# Substitutions in an antibody Fv directed at a Capnocytophaga virulence factor

The target was a virulence factor from Capnocytophaga.

Target sequence: MYAILFDIEPSVAEQNCGVPYNQVSDKITELLQGYDFVQEQEGVYFSKTASKQETINAIEALSQKDWFLLSVKKVQTFKIENWNDFTPQIDKKMQEVVFQISR

Starting Fv, numbered sequentially along each chain: VH: QVQLVQSGAEVKKPGSSVKVSCKASGGTFSNAVFNWVRQAPGQGLEWMGGIFPLIDTANYAQKFQGRVTITADKSTSTAYMELSSLRSEDTAVYYCARRELSPEDDNARLDVWGQGTTVTVSS VL: QSVLTQPPSASGTPGQRVTISCSGSSSILVVVKINWYQQLPGTAPKLLIYDNNKRPSGVPDRFSGSKSGTSASLAISGLQSEDEADYYCAARIGLEGIWVFGGGIKLTVL

All structures and outcomes below reflect computational predictions of the interface, and none was measured in a laboratory.

## Asparagine in place of light Val31

Light Val31 in CDR-L1, which rested against target Asn57, Glu60 and Ala61, was changed to asparagine. The variant was classified as strongly affinity-reducing in the prediction. No reliable pose emerged, but a polar amide probably suited this close-packed site poorly.

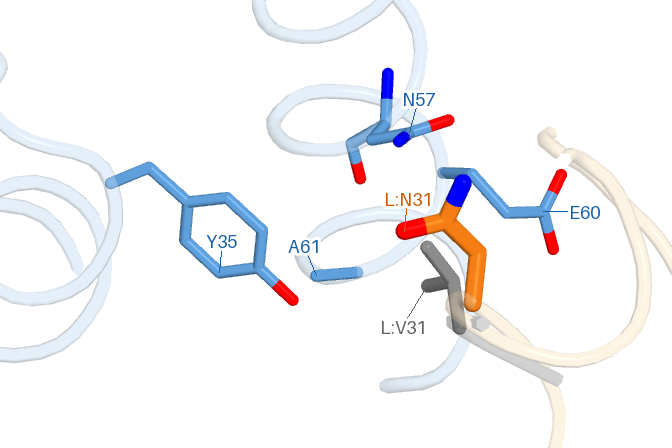
Asparagine (orange) in place of light Val31 (gray), overlaid on the parent pose, with target Tyr35, Asn57, Glu60 and Ala61 in blue. The close-ups each come from a single predicted structure, whose polar contacts are dashed; a bond that most other predictions lack is treated as absent in the text.

## Phenylalanine in place of light Leu95

Light Leu95 in CDR-L3 lay against target Ile59 and Glu60, and its backbone hydrogen-bonded to Glu60. When phenylalanine was introduced, predicted binding was weakened. The complex could not be modelled with confidence; the rigid ring may have been too bulky.

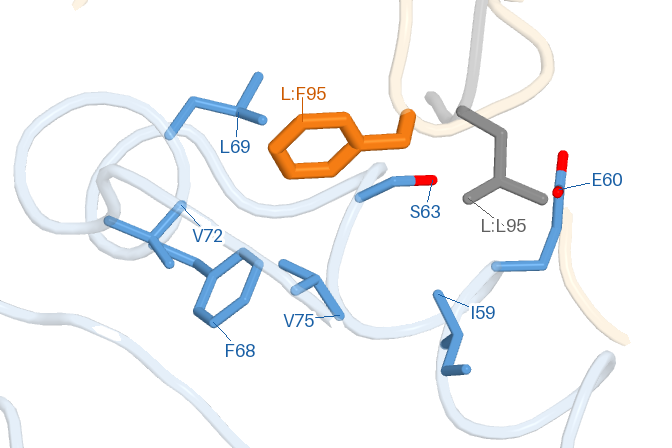
Phenylalanine in place of light Leu95, near target Ile59, Glu60 and Ser63.

## Asparagine in place of heavy Asp106

Heavy Asp106 in CDR-H3 lay against target Lys65, formed a salt bridge with it and hydrogen-bonded to target Trp67. Asparagine here appeared to hurt predicted binding severely. The pose was uncertain, but the similar size of the two side chains pointed to the lost charge.

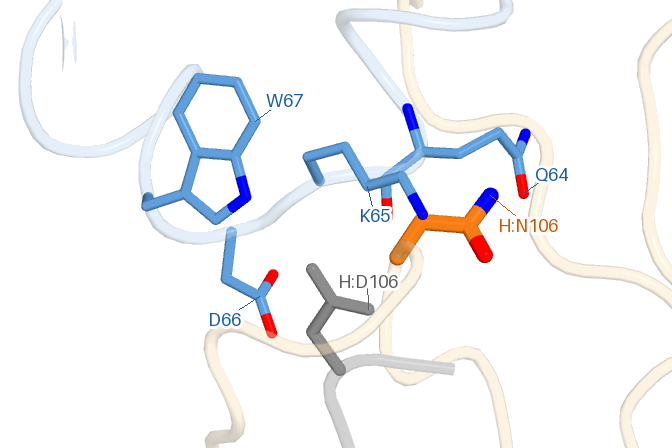
Asparagine in place of heavy Asp106, overlaid on the parent pose near target Lys65 and Trp67.

## Aspartate in place of heavy Asn107

Heavy Asn107 in CDR-H3 only grazed target Lys65. Given aspartate at this position, predicted binding dropped sharply. No dependable pose was obtained, and the marginal original contact did not explain the loss.

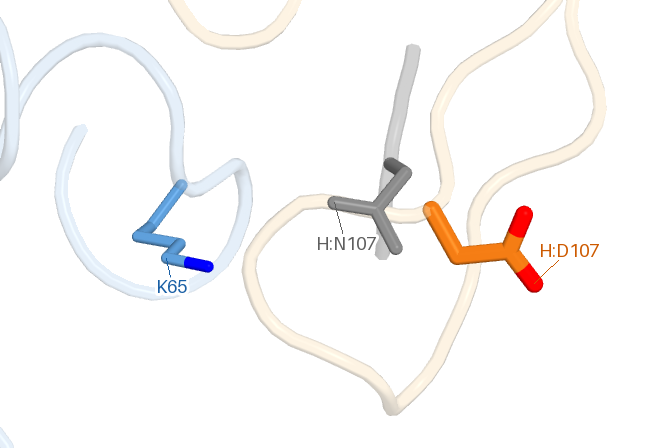
Aspartate in place of heavy Asn107, overlaid on the parent pose near target Lys65.

## Asparagine in place of light Arg92

Light Arg92 in CDR-L3 hydrogen-bonded to the backbone of target Ser63 and, through its own backbone, to target Gln64. The asparagine variant was predicted to be affinity-neutral and was not retained. The bond to Gln64 survived, while heavy Leu101 met target Leu70 and heavy Pro103 met target Trp67, perhaps offsetting the lost bond to Ser63.

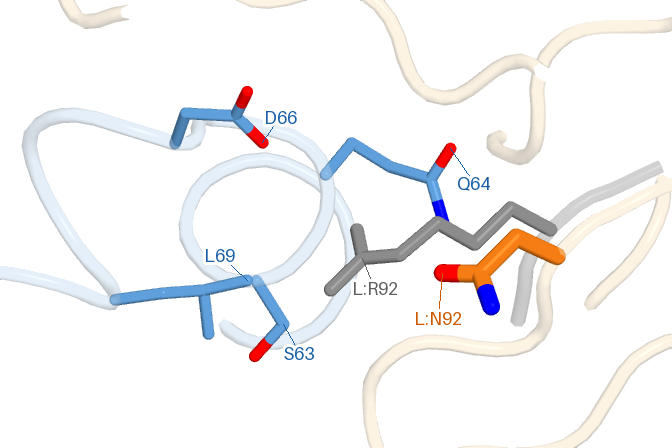
Asparagine in place of light Arg92, near target Ser63, Gln64 and Asp66.

## Histidine in place of heavy Phe52

Heavy Phe52 in CDR-H2 leaned on target Leu70. When histidine was introduced, modelled binding was greatly weakened. The Fv could not be placed reliably, and the smaller, more polar ring was presumably a poor partner for leucine.

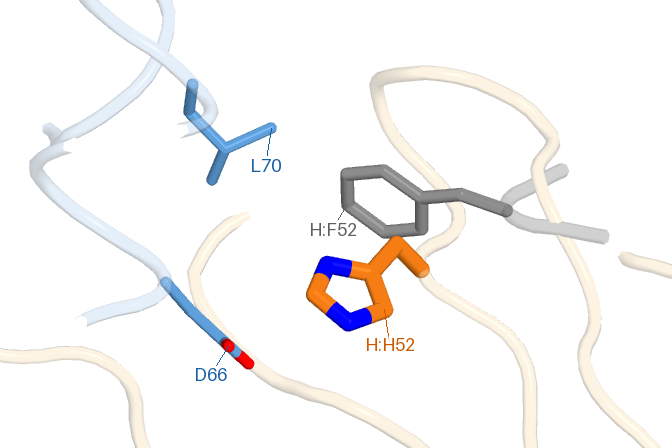
Histidine in place of heavy Phe52, near target Asp66 and Leu70.

## Proline in place of heavy Asp106

Proline replaced heavy Asp106, the partner of target Lys65 and Trp67. It seemed to damage predicted binding badly and gave no trustworthy pose. Proline may have distorted the loop, but the missing carboxylate was the simpler explanation, since it also accounted for asparagine.

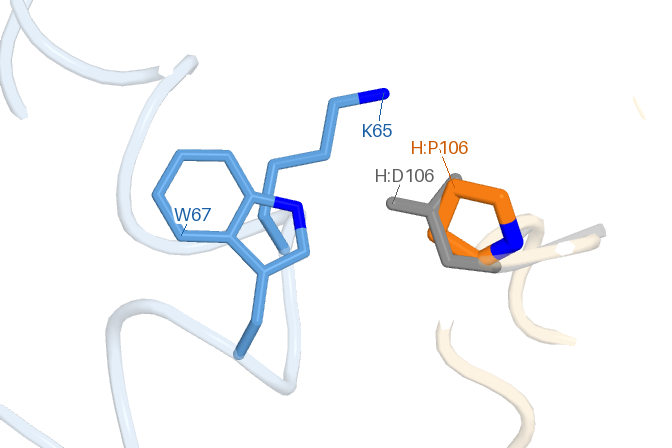
Proline in place of heavy Asp106, overlaid on the parent pose near target Lys65 and Trp67.

## Proline in place of light Lys33

Light Lys33 in CDR-L1 made only glancing contact with target Gln64. With proline here, predicted binding rose, and the variant became the parent sequence. The ring settled against Gln64, and heavy Leu101 gained contact with target Leu70. Proline may have steadied the loop while offering a compact packing surface.

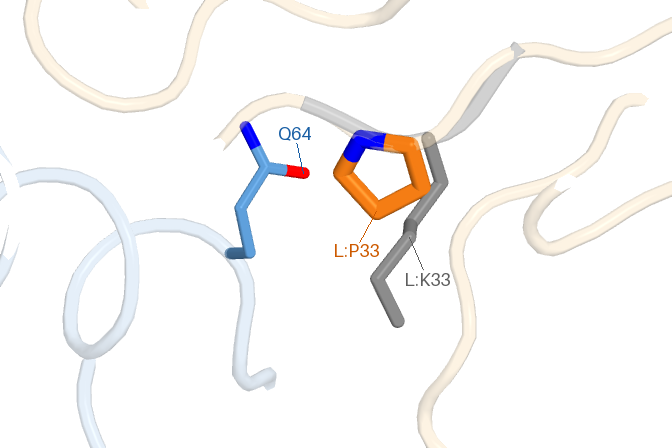
Proline in place of light Lys33, beside target Gln64.

## Histidine in place of light Val30

Light Val30 in CDR-L1, which brushed target Asn57, was changed to histidine. The prediction classed the substitution as affinity-neutral, and the parent sequence was kept. Histidine found no stable target contact, suggesting a peripheral position.

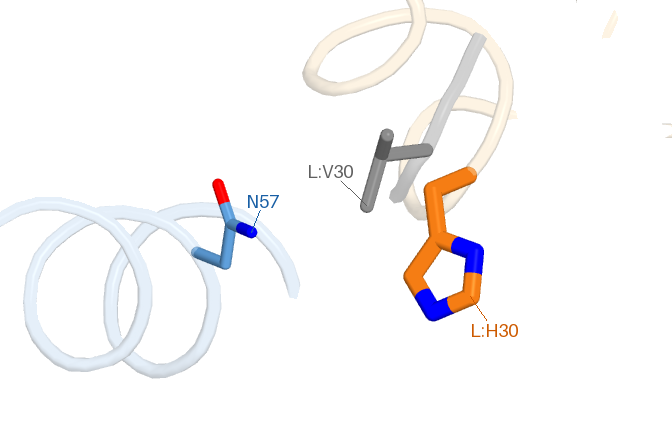
Histidine in place of light Val30, with target Asn57.

## Asparagine in place of heavy Glu100

Heavy Glu100 in CDR-H3 scarcely reached target Asp66. When asparagine was introduced, predicted binding was essentially unchanged, and the substitution was not adopted. The contact remained marginal, and heavy Leu101 lost its packing with target Leu70. Any repulsion between the two acids had probably been minor.

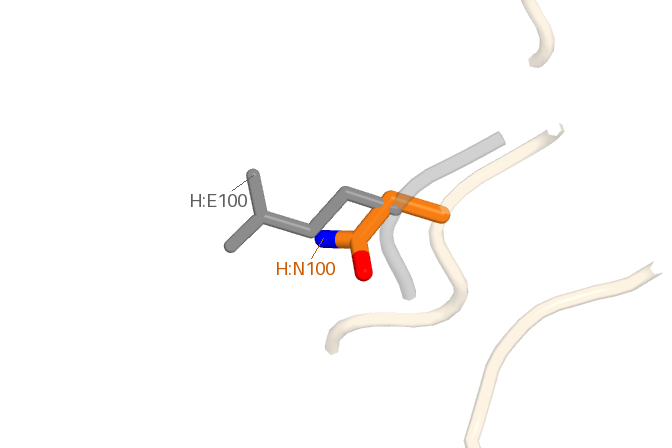
Asparagine in place of heavy Glu100, with no target residue near enough to be drawn.

## Isoleucine in place of light Leu95

In the parent sequence, light Leu95 now engaged only target Glu60, by packing and a backbone hydrogen bond. Isoleucine appeared to help predicted binding and was carried forward. It preserved those interactions and regained target Ile59, so branching nearer the backbone probably fitted this helical surface better.

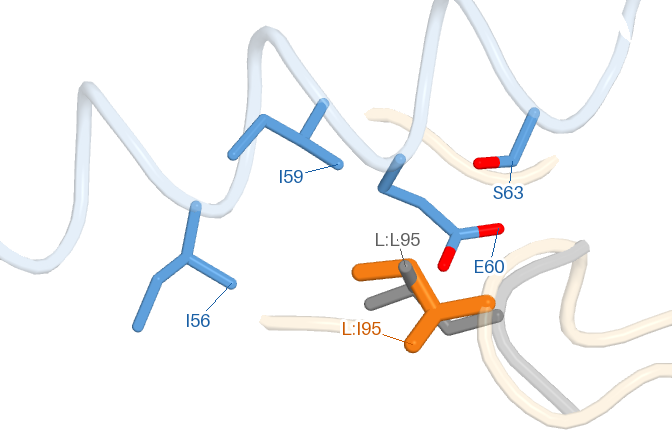
Isoleucine in place of light Leu95, near target Ile56, Ile59 and Glu60.

## Isoleucine in place of light Val31

Light Val31 sat against target Glu60 and Ala61 in the parent sequence. Given isoleucine, computed binding fell steeply, and no reliable pose remained. Together with the asparagine result, this suggested a tight site that accepted neither extra bulk nor polarity.

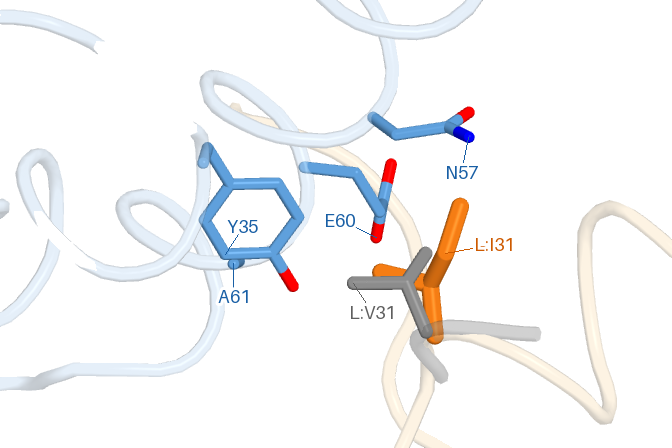
Isoleucine in place of light Val31, near target Tyr35, Asn57, Glu60 and Ala61.

## Valine in place of light Ile93

Light Ile93 in CDR-L3 skimmed target Glu60 and Gln64. The valine variant was predicted to be affinity-reducing. Its own contacts stayed faint, but light Ile95 lost its packing and backbone bond with Glu60. Light Arg92 gained a bond to the Gln64 backbone and a salt bridge with target Asp66, apparently without compensating. Light Ile93 may therefore have supported the loop's shape.

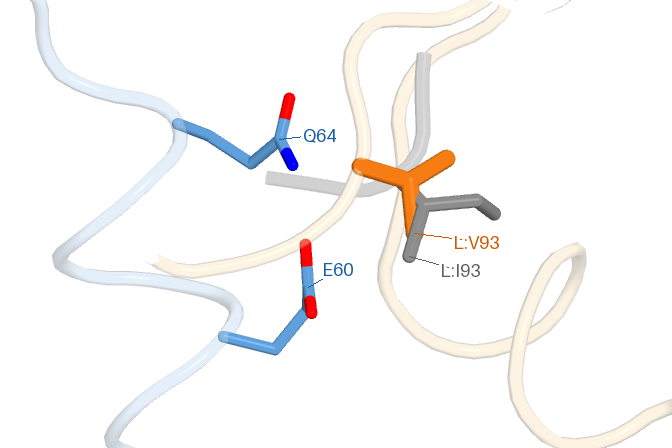
Valine in place of light Ile93, near target Glu60 and Gln64.

## Lysine in place of light Ile95

Light Ile95 contacted target Ile59 and Glu60, with a backbone bond to the latter. When lysine was introduced, predicted binding was much weakened, and the pose became uncertain. A long, charged chain was probably ill suited to a site that had favored aliphatic residues.

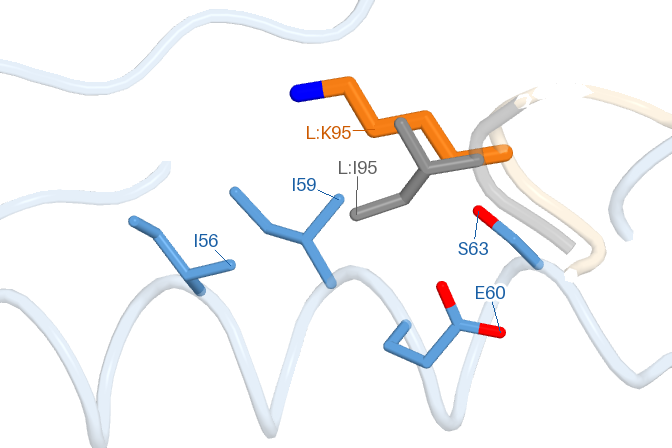
Lysine in place of light Ile95, overlaid on the parent pose near target Ile56, Ile59 and Glu60.

## Phenylalanine in place of heavy Pro103

Heavy Pro103 in CDR-H3 rested on target Cys17. Phenylalanine seemed to help predicted binding greatly and entered the parent sequence. It packed among target Val19, Gln23, Val24, Lys27 and Trp67, and its backbone hydrogen-bonded to Lys27. The ring probably filled a largely nonpolar pocket beyond the reach of proline.

In CDR-H2, heavy Phe52, Leu54 and Ile55 gained contacts with target Asp66, Asn16 and Leu70, respectively. Heavy Arg99 lost its salt bridge with target Asp66.

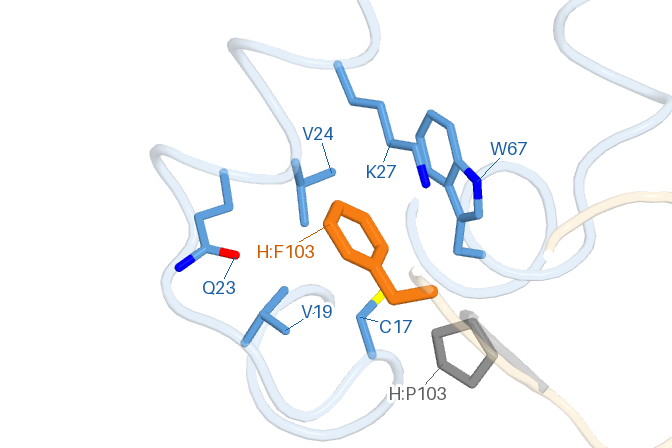
Phenylalanine in place of heavy Pro103, among target Cys17, Val19, Gln23, Val24, Lys27 and Trp67.

## Glycine in place of heavy Leu54

Heavy Leu54 in CDR-H2 touched target Asn16 and Leu70. With glycine, predicted binding dropped. The position made no lasting contact, heavy Ile55 and Leu101 left target Leu70, and heavy Phe52 left target Asp66, although the heavy Arg99 salt bridge returned. The leucine had likely helped hold a hydrophobic cluster together.

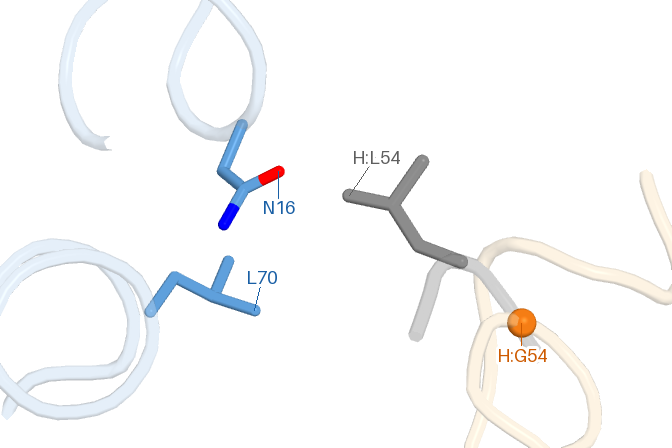
Glycine in place of heavy Leu54, with target Asn16 and Leu70.

## Tryptophan in place of heavy Phe103

Tryptophan replaced heavy Phe103, which lay among target Val19, Gln23, Val24, Lys27 and Trp67. The computed classification was affinity-reducing. Tryptophan kept those neighbours and added target Cys17, but lost the backbone bond to Lys27. Heavy Arg99 also replaced light Arg92 as the salt-bridge partner of target Asp66. The larger ring may have displaced the loop.

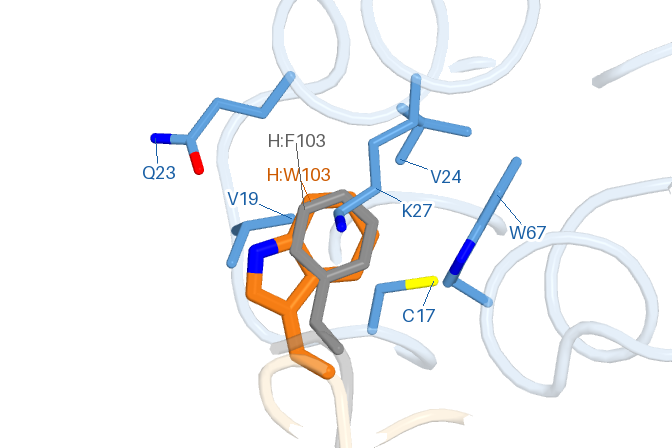
Tryptophan in place of heavy Phe103, among target Cys17, Val19, Gln23, Val24, Lys27 and Trp67.

## Aspartate in place of heavy Asn107 in the updated parent sequence

Heavy Asn107 still made only slight contact with target Lys65. When aspartate was introduced into this parent sequence, predicted binding was essentially unchanged, and the variant was not retained. A salt bridge formed with Lys65, its benefit perhaps cancelled by desolvation or by repulsion from heavy Asp106. The same substitution had been very damaging earlier, so the intervening changes may have made the interface more tolerant.

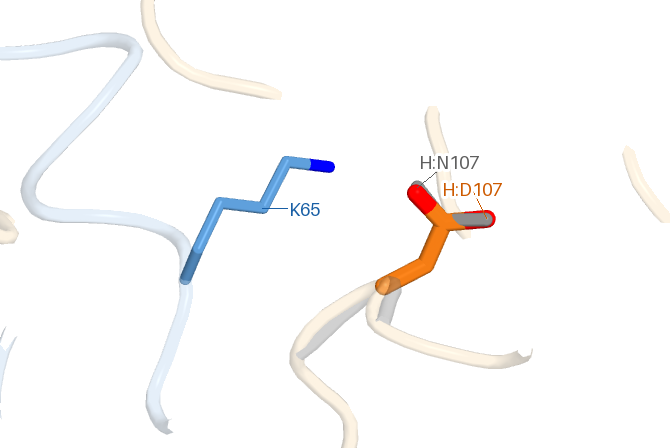
Aspartate in place of heavy Asn107, beside target Lys65.

## Light Pro33, light Ile95 and heavy Phe103 together

The best design carried proline in place of light Lys33, isoleucine in place of light Leu95 and phenylalanine in place of heavy Pro103. It ranked far above the start in predicted binding, and its interface was modelled with confidence.

Final sequence: VH: QVQLVQSGAEVKKPGSSVKVSCKASGGTFSNAVFNWVRQAPGQGLEWMGGIFPLIDTANYAQKFQGRVTITADKSTSTAYMELSSLRSEDTAVYYCARRELSFEDDNARLDVWGQGTTVTVSS VL: QSVLTQPPSASGTPGQRVTISCSGSSSILVVVPINWYQQLPGTAPKLLIYDNNKRPSGVPDRFSGSKSGTSASLAISGLQSEDEADYYCAARIGIEGIWVFGGGIKLTVL

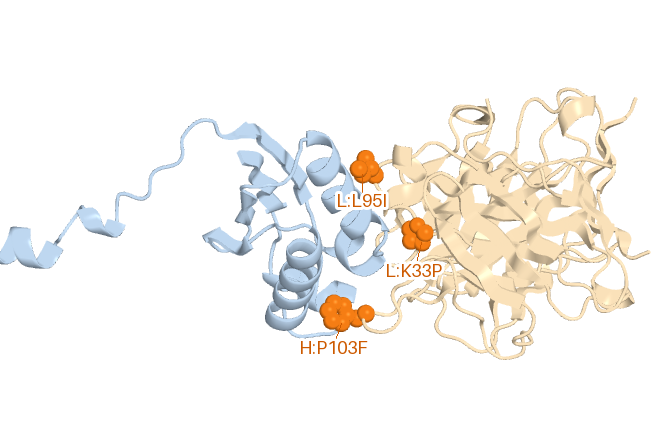
The whole final complex, with the target in pale blue, the binder in pale orange and side chains that differ from the start as orange spheres.

On the heavy chain, the predictions favored phenylalanine at 103 for the pocket around target Val19, Val24 and Trp67, and aspartate at 106 to pair with target Lys27 and Lys65 and bond to Trp67. They also favored hydrophobic side chains around target Leu70, notably heavy Phe52 and Leu54. On the light chain, they favored a close fit to the target helix spanning Asn57 to Gln64: valine at 31, proline at 33 and isoleucine at 95, with Ile93 apparently positioning the CDR-L3 backbone to bond with target Glu60.

The predictions argued against removing the charge at heavy 106, trimming heavy 54 or light 93, and placing polar or charged groups at heavy 52, light 31 or light 95. They also disfavored excess bulk at light 31, light 95 and heavy 103, even when the larger side chain was hydrophobic.